# Designing an antibody Fv against a nuclear transport factor 2 family protein

Our target is a nuclear transport factor 2 family protein from Methanocorpusculaceae, or possibly one domain of it.

Target sequence: MMKPPVQSEEEISKTLLSLLDAYETADIVGIQRYMSRDVDIHVHELNLRGCAAFFKIYHPEKITLSDFSVKTLGDVGWGYGTITRKNSVMHFSTVFKKKRNHEWKMVHLHLSDACL

Starting antibody: VH: EVQLQESGPSLVKPSQTLSLTCSVTGDSITTRRWSWIRKFPGNKLEYMGYINPAEITYYHPSLKSRISITRDTSKNQYYLQLNSVTTEDTATYYCARGLLDYWGQGTSVTVSS VL: DIVLTQSPATLSVTPGDSVSLSCRASQSIYNHLHWYQQKSHESPRLLIKYASELESGIPSRFSGSGSGTDFTLSINSVETEDFGMYFCQQTLQLPYTFGGGTKLEIK

Predicted starting complex, target first:
């Protein structure tokens, strides 16, 4: 029997979905709403420190979320899942932090290739 | 191939509610932003709003008291509801995907007594 | 709201001519400018996204240029199927807005 999702877990899931939508549509204000100015992003050999570094290499594309599991403790949420980009399936782990305005922002993302 | 098709009445009386359906095939409505746009007589286009994958909506400020955008994932459809219409709401209404890369055919709506 | 001003309102040309359509924004929109074609009794069709990226399936005679506030859609050697309305749209900030359009018609 499955437990209903905790409200914080649902909020983070909606935040991630909204971030991916903003990413696909080049909604820069939306990306900044759901991603911390000080976000750390790790993809292969790239280590991007801060939202400004991310925007230097950013190009909009469709990213499909296959699954996402998240847990929360206080103001912190952490999770993992799978995304599909044009030609690849990637695993990710992520950390979100609830800010003083009670909105969640991504503060950490690690992407790695899925082995087939 | 992604296809969008608007459906609904072509004639609505003033003060009534305009309700339109966008039926989507070839893509899931849960993974993208879906929009409503209208084109007035005289070729003026207005972006009305969207619904995103998390069911968060945006509405044009001039419409926000009268507009609602919703979806039904089991039917792969999303909807426009515009309350208290006037003759100034006469337009061709379009549904569109994401960055507006796919548009429906459009449906002509006249608001008249 | 960001205002987009298209000029000219009407452009009359002979097939084979090369043309440029202008779109000017009331403030910088960087490259968040898109171009659409709409023929009579049809829905709009996306031609160019992000100022200069040609949409898949659009003929290479179409190209876009510009950034900031001044943008141009160019058609090299207009064909008979190109006549119709052309609209620009900005997506930098909500509400997204469209230009008033340029009608491309046969001379």
């Amino acid at each position: 029997m499955m437990k209903p999702p905790v409200q914080s877990e649902e909020e983070i899931s909606k935040t991630l979905l909204s971030l991916l939508d903003a990413y696909e549509t080049a909604d820069i204000v939306g990306i900044q709403r759901y991603m911390s100015r000080d976000v750390d992003i790790h993809v292969h050999e790239l280590n991007l420190r801060g939202c400004a570094a991310f925007f230097k290499i950013y190009h909009p594309e469709k990213i499909t979320l296959s699954d996402f599991s998240v847990k929360t403790l206080g103001d912190v949420g952490w999770g993992y899942g799978t995304i599909t980009r044009k030609n690849s399936v990637m695993h990710f782990s992520t950390v979100f932090k609830k800010k003083r305005n009670h909105e969640w922002k991504m503060v950490h993302l690690h992407l790695s290739d899925a082995c087939l | 191939e992604v296809q969008l098709q608007e459906s609904g009445p072509s004639l609505v009386k003033p003060s009534q509610t305009l309700s339109l359906t966008c039926s989507v095939t070839g893509d899931s409505i849960t993974t993208r932003r879906w929009s409503w746009i209208r084109k007035f007589p005289g070729n003026k286009l207005e972006y009305m709003g969207y619904i995103n994958p998390a069911e968060i909506t945006y509405y044009h400020p001039s419409l926000k008291s009268r507009i609602s955008i919703t979806r039904d994932t089991s039917k792969n459809q999303y909807y426009l509801q515009l309350n208290s219409v006037t003759t100034e709401d006469t337009a061709t209404y379009y549904c569109a995907r994401g960055l507006l890369d796919y548009w429906g055919q459009g449906t002509s709506v006249t608001v008249s007594s | 709201d960001i205002v987009l001003t298209q000029s000219p309102a009407t452009l009359s040309v002979t097939p084979g001519d090369s043309v440029s359509l202008s779109c000017r924004a009331s403030q910088s929109i960087y490259n968040h400018l898109h171009w659409y074609q709409q023929k009579s009794h049809e829905s709009p069709r996306l031609l160019i996204k992000y100022a200069s990226e040609l949409e898949s399936g659009i003929p290479s005679r179409f190209s876009g240029s510009g950034s900031g506030t001044d943008f141009t859609l160019s058609i090299n050697s207009v064909e008979t199927e190109d006549f119709g309305m052309y609209f620009c749209q900005q997506t930098l900030q909500l509400p997204y807005t469209f230009g008033g359009g340029t009608k491309l018609e046969i001379k």

The site is mostly helical, including K14, L17, S18, D21, E24, T25 and Y34, with A26, D27, H59, P60 and K62 on loops. Binder residues are marked VH or VL, and all others belong to the target. Numbering runs sequentially along each chain. Every structure and binding outcome here comes from computation, not laboratory measurement.

## 1. VH R33->K + VH A54->L

Can you tell me whether this pair damages the interface? Yes, predicted binding suffers badly. In the starting design, VH R33 forms salt bridges with D21 and D27 and lies against T25, while VH A54 rests on K14. The candidate cannot be placed reliably on the target. Lysine may lack arginine's reach, or leucine may crowd the helix.

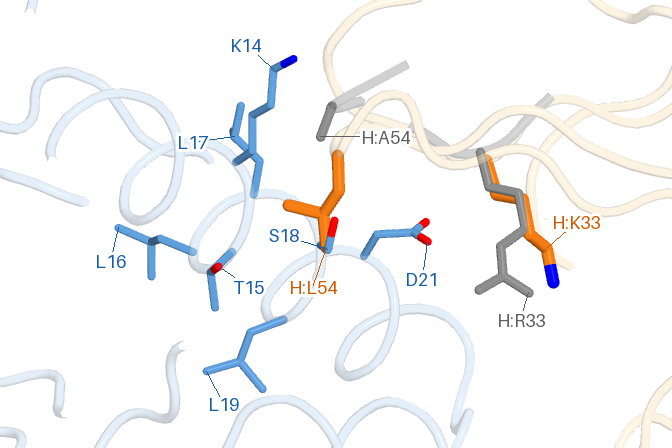
VH R33->K + VH A54->L overlaid on the earlier pose near K14, S18 and D21, with old side chains gray, new ones orange and target residues blue. Here and below, any dashes link polar atoms that lie close in one sampled model; a bond that most other predictions lack is treated as absent in the text.

## 2. VH T30->I + VH I56->V

Is this candidate a poorer binder than the starting design? No, it is predicted to be better. VH T30 had no stable contact, whereas VH I30 grazes L17. VH I56 only brushed S18 and Y34, while VH V56 settles against the target's R33. Either nonpolar contact could help. Both mutations carry forward into the best design so far.

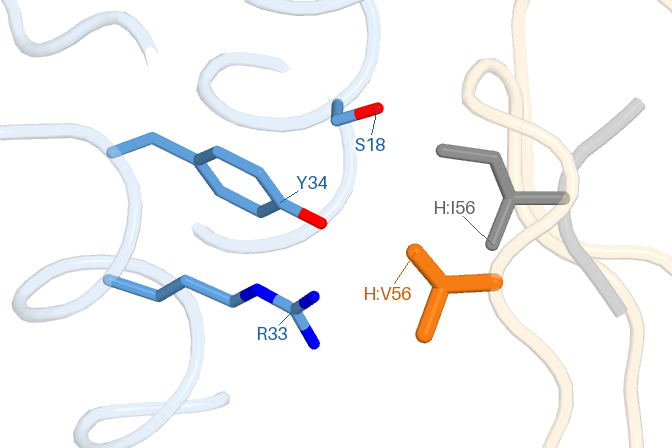
VH I56->V beside the target's S18, R33 and Y34.

## 3. VH L99->Q + VH D101->F

What do these CDR-H3 mutations do to affinity? They lower it sharply in the prediction. VH Q99 keeps leucine's packing against T25 and adds a hydrogen bond to its backbone. But VH D101 formed a salt bridge with K62, and phenylalanine finds no lasting partner. The new bond may not repay the lost charge pair.

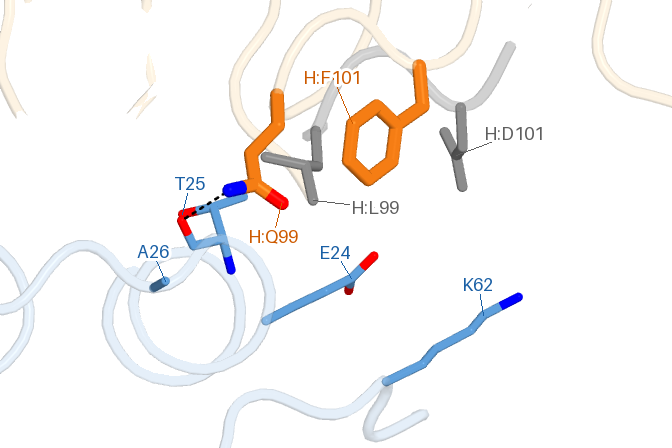
VH L99->Q + VH D101->F with E24, T25 and K62.

## 4. VH N52->D + VH L99->P

Should we expect this pair to boost binding? No, expect a steep decline. In the best design so far, VH N52 hydrogen-bonds to Y34 and VH L99 leans on T25. No dependable complex emerges for the candidate. Aspartate brings negative charge toward an acidic surface, and proline could distort CDR-H3.

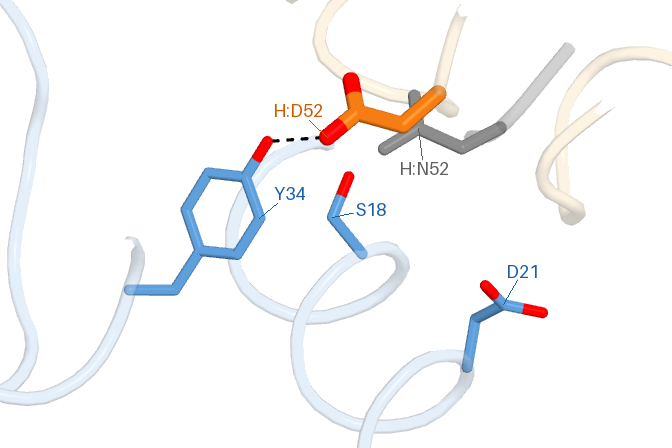
VH N52->D near S18, D21 and Y34.

## 5. VH N52->D + VL L92->V

Could the same aspartate strengthen binding alongside VL L92->V? No, predicted binding falls a long way, again without a trustworthy arrangement. VL L92 had no consistent contact to lose, so suspicion falls on replacing VH N52, the partner of Y34.

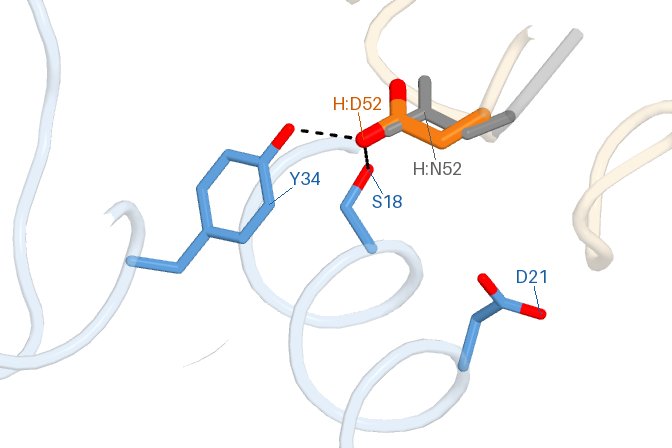
VH N52->D with S18, D21 and Y34 around it.

## 6. VH N52->D + VL H32->L

Could this pairing cost the binder some grip? Yes, the modelled grip loosens greatly. Locally, VH D52 bonds to S18 as well as Y34, and VL L32 presses on A26, which histidine only skimmed. Elsewhere, though, VH R33 loses its packing on T25, VH P53 leaves D21, and VH E55 loses a salt bridge with K14. Repulsion between the aspartate and D21 would fit all three candidates carrying it, although none tests it alone.

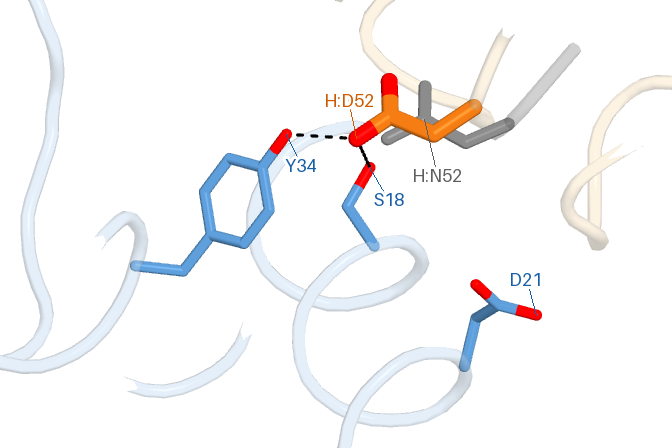
VH N52->D alongside S18, D21 and Y34.

## 7. VH P53->R + VH A54->T

Would you say these CDR-H2 mutations harm the interface? Yes, computed binding suffers severely. VH P53 nestles against L17, S18 and D21, and VH A54 makes a backbone hydrogen bond with S18. The candidate's placement is uncertain, but such a close fit plausibly leaves little room for larger side chains.

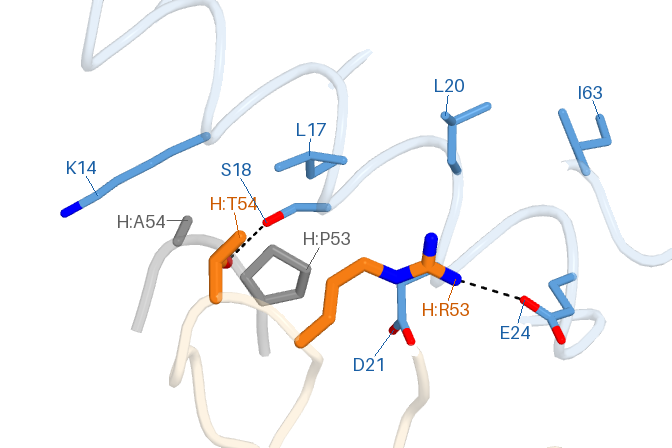
VH P53->R + VH A54->T beside K14, L17, S18 and D21.

## 8. VH I30->V + VH R32->N

Is this a poorer binder than the best design so far? Yes, it is predicted to be poorer. VH V30 no longer reaches L17, and VH N32 exchanges arginine's salt bridge with E24 for a hydrogen bond to K62. Next door, VH R33 loses hydrogen bonds with D21 and T25. New bonds from VH T31 to K62 and VH N52 to S18 apparently fail to compensate.

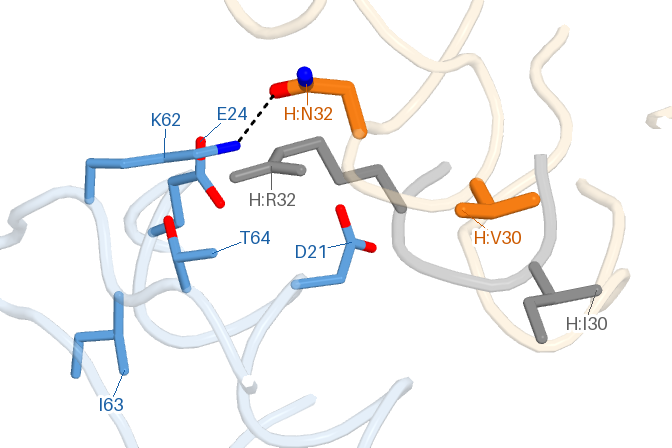
VH I30->V + VH R32->N with D21, E24 and K62.

## 9. VH R32->E + VH Y50->L

What happens to affinity with this pair? Predicted affinity drops steeply. Reversing the charge gives VH E32 a salt bridge with K62, but sets it beside the negative E24, arginine's former partner. VH L50 gives up tyrosine's faint contact with D27. The binder shifts, parting VH N52 from Y34 and VH P53 from L17. Pairing with K62 seems a poor substitute for pairing with E24.

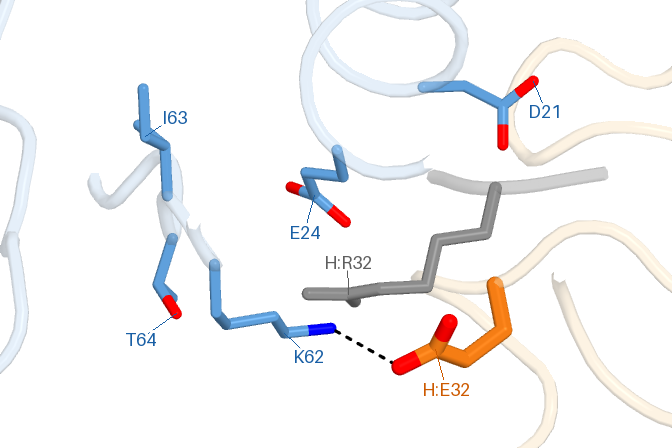
VH R32->E near D21, E24 and K62.

## 10. VH R33->Y + VH L99->T

Should we expect a boost from these mutations? No, expect a large loss. VH R33 pairs with D21 and D27 and hydrogen-bonds to T25, which VH L99 also covers. Tyrosine has no positive charge, and threonine offers less nonpolar surface. Either could matter, but there is no convincing complex to inspect.

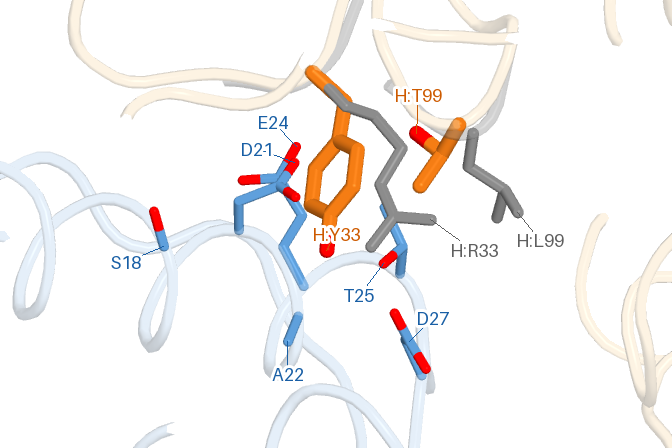
VH R33->Y + VH L99->T overlaid on the earlier pose, with D21, T25 and D27.

## 11. VH N52->Y + VL Y50->G

Could this combination improve binding? No, it is predicted to reduce binding greatly, and the binder's position is unresolved. VL Y50 lays its ring against A26 and P60 and hydrogen-bonds to the T25 backbone, while glycine has no side chain to offer. VH Y52, meanwhile, may be too bulky where asparagine met Y34.

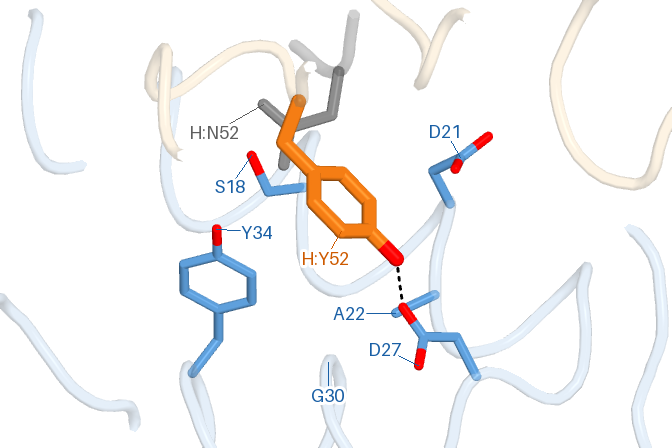
VH N52->Y among S18, D21, D27 and Y34.

## 12. VH W34->S + VL L94->K

Could these mutations cost the binder some of its hold? No, the modelled hold tightens greatly. Neither original residue touched the target consistently. Nor does VH S34, and VL K94 only grazes D27.

Elsewhere, VH I30 now packs against L17, VH R32 lies on K62, and VL Y50 gains a bond to the E24 backbone. VH R97 no longer sits near the like-charged K62, although the VH E55 salt bridge with K14 and VH R33 packing on D27 disappear. Lysine may suit the acidic surface, and serine may let CDR-H1 settle differently, but the contacts do not fully explain so large a gain. Both mutations join the best design so far.

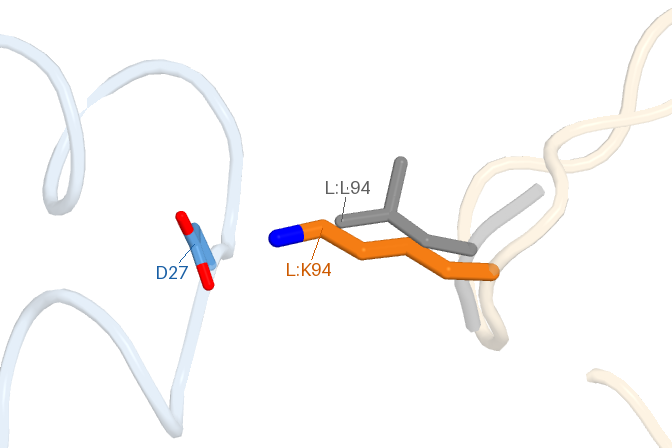
VL L94->K beside D27.

## 13. VH R33->E + VL Y50->T

Can you tell whether this pair hurts the interface? Yes, predicted binding suffers heavily, with no reliable complex. Glutamate probably repels D21 and D27, which VH R33 attracted. Threonine is also unlikely to span the patch where VL Y50 touches P60 and bonds to the backbone of E24, T25 and A26.

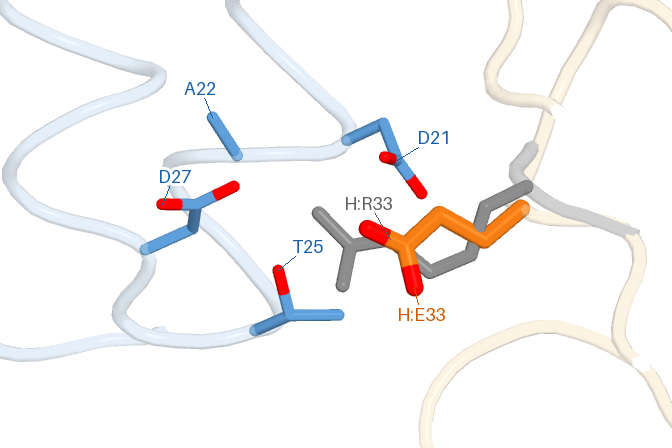
VH R33->E overlaid on the earlier pose, near D21, T25 and D27.

## 14. VH I30->L + VH R32->K

Does this candidate bind more poorly than the best design so far? Yes, it is computed to be a poorer binder. VH K32 preserves the E24 salt bridge but loses arginine's packing on K62, while staying near that positive charge. VH L30 merely brushes K14 and L17, where isoleucine sat firmly on L17. Shape appears to matter even when chemistry is conserved.

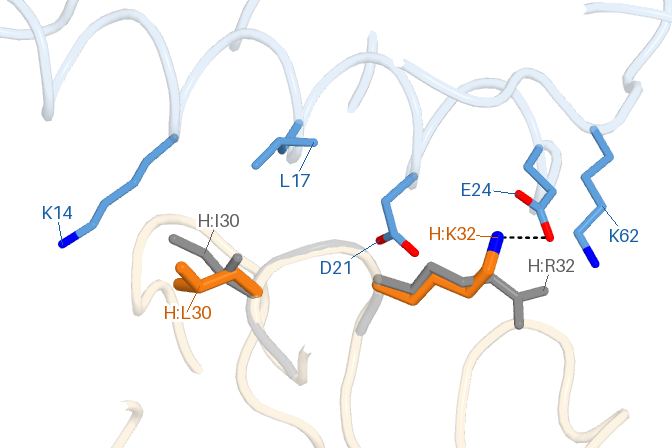
VH I30->L + VH R32->K with K14, L17, E24 and K62.

## 15. VH P53->A + VL Y50->D

What does this pair do to affinity? It lowers predicted affinity a great deal. Of proline's contacts with L17, S18 and D21, VH A53 retains just a light touch on L17. VL D50 still meets P60, but loses tyrosine's A26 packing and backbone bonds. Both replacements seem too small for their places.

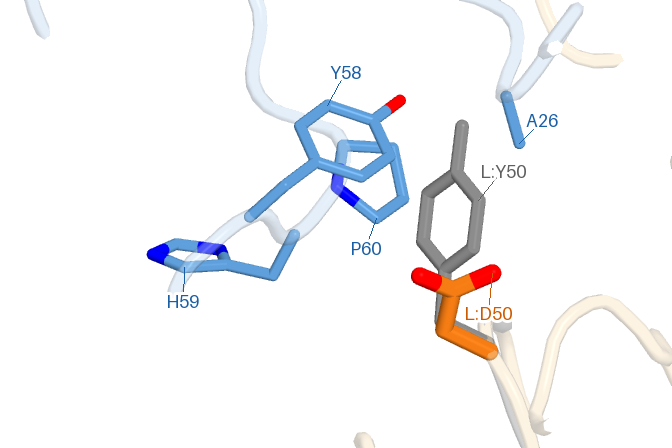
VL Y50->D near A26, H59 and P60, with the old binder overlaid on the new pose.

## 16. VH T31->D + VH G98->A

Should we expect stronger binding here? No, expect it to be far weaker. VH T31 skimmed L17, whereas VH D31 forms a salt bridge with K62. VH A98 adds a slight touch on E24 to glycine's on T25. Despite some new contacts elsewhere, VH I30 loses its L17 packing, VH R33 its backbone bond with D21, and VH N52 its bond to Y34. That rearrangement probably outweighs the new salt bridge.

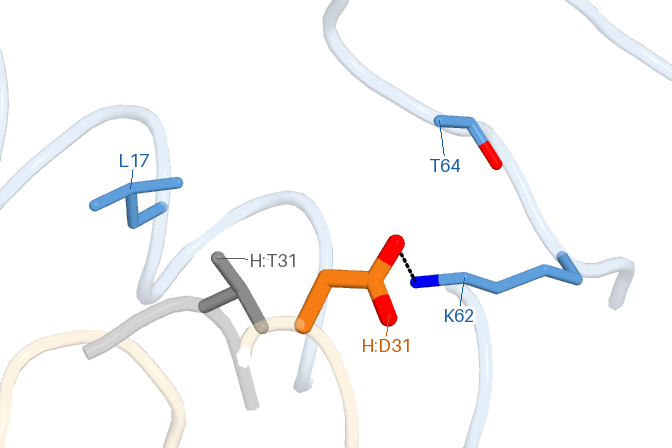
VH T31->D beside L17, K62 and T64.

## 17. VH Y50->F + VH L99->F

Could two phenylalanines enhance binding? No, predicted binding declines. VH F50 brushes D27 as tyrosine did, VH F99 extends leucine's packing from T25 to E24, and VL K94 gains a salt bridge with D27. However, VL Y50 loses its bonds to the T25 and A26 backbone, perhaps nudged by the larger ring in CDR-H3.

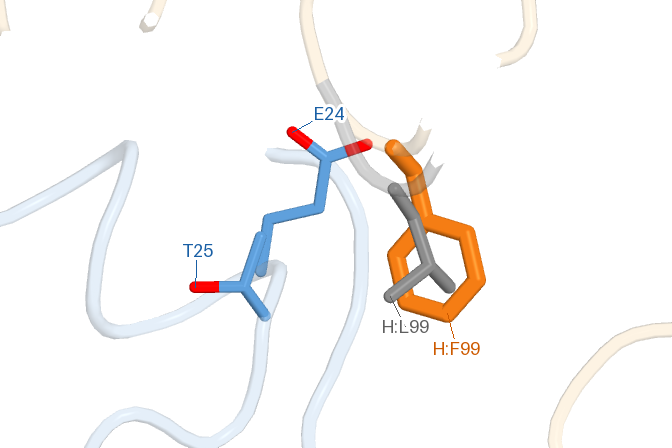
VH L99->F with E24 and T25.

## 18. VH R33->K + VL K94->L

Could this pair weaken the grip? Yes, the predicted grip loosens greatly. VH K33 keeps hydrogen bonds with D21 and T25, but loses arginine's salt bridges with D21 and D27. Returning to VL L94 also removes a positive charge near D27. Together, the mutations probably leave this acidic patch poorly matched.

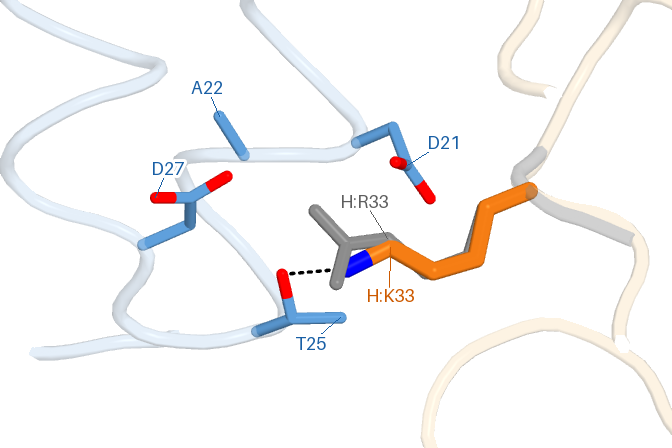
VH R33->K near D21, T25 and D27.

## What does this target want from a binder?

The best design overall is candidate 12, carrying VH T30->I + VH W34->S + VH I56->V + VL L94->K. It is predicted to bind far better than the start, with a confidently modelled interface.

Final sequence: VH: EVQLQESGPSLVKPSQTLSLTCSVTGDSIITRRSSWIRKFPGNKLEYMGYINPAEVTYYHPSLKSRISITRDTSKNQYYLQLNSVTTEDTATYYCARGLLDYWGQGTSVTVSS VL: DIVLTQSPATLSVTPGDSVSLSCRASQSIYNHLHWYQQKSHESPRLLIKYASELESGIPSRFSGSGSGTDFTLSINSVETEDFGMYFCQQTLQKPYTFGGGTKLEIK

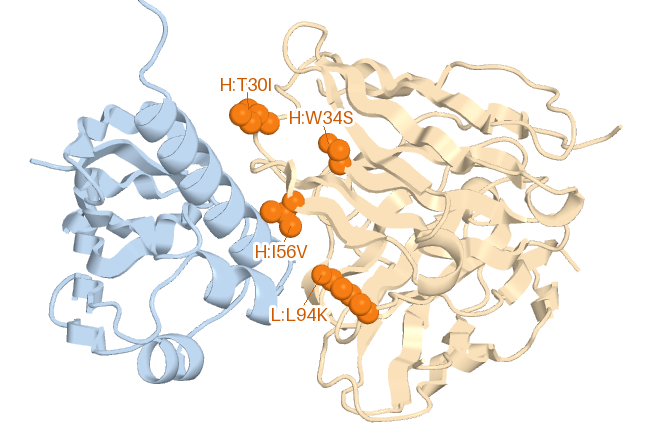
The whole final complex, with the target pale blue, the binder pale orange and side chains that differ from the start as orange spheres.

The predictions favor positive charge facing the acidic patch: VH R33 for D21 and D27, VH R32 for E24, and possibly VL K94 nearby. Around it, they favor snug nonpolar packing, with VH I30 on L17, compact VH P53 and VH A54 along the helix, VH V56 on the target's R33, and VH L99 on T25. They also favor neutral VH N52 bonding to Y34, and aromatic VL Y50 covering A26 and P60 while bonding to the target's backbone. VH S34 may help indirectly.

The predictions discourage replacing either CDR-H1 arginine, even with lysine, adding negative charge near D21 or E24, enlarging the residues against the helix, or shrinking VL Y50. Because every candidate pairs two mutations, these preferences for individual positions remain inferences.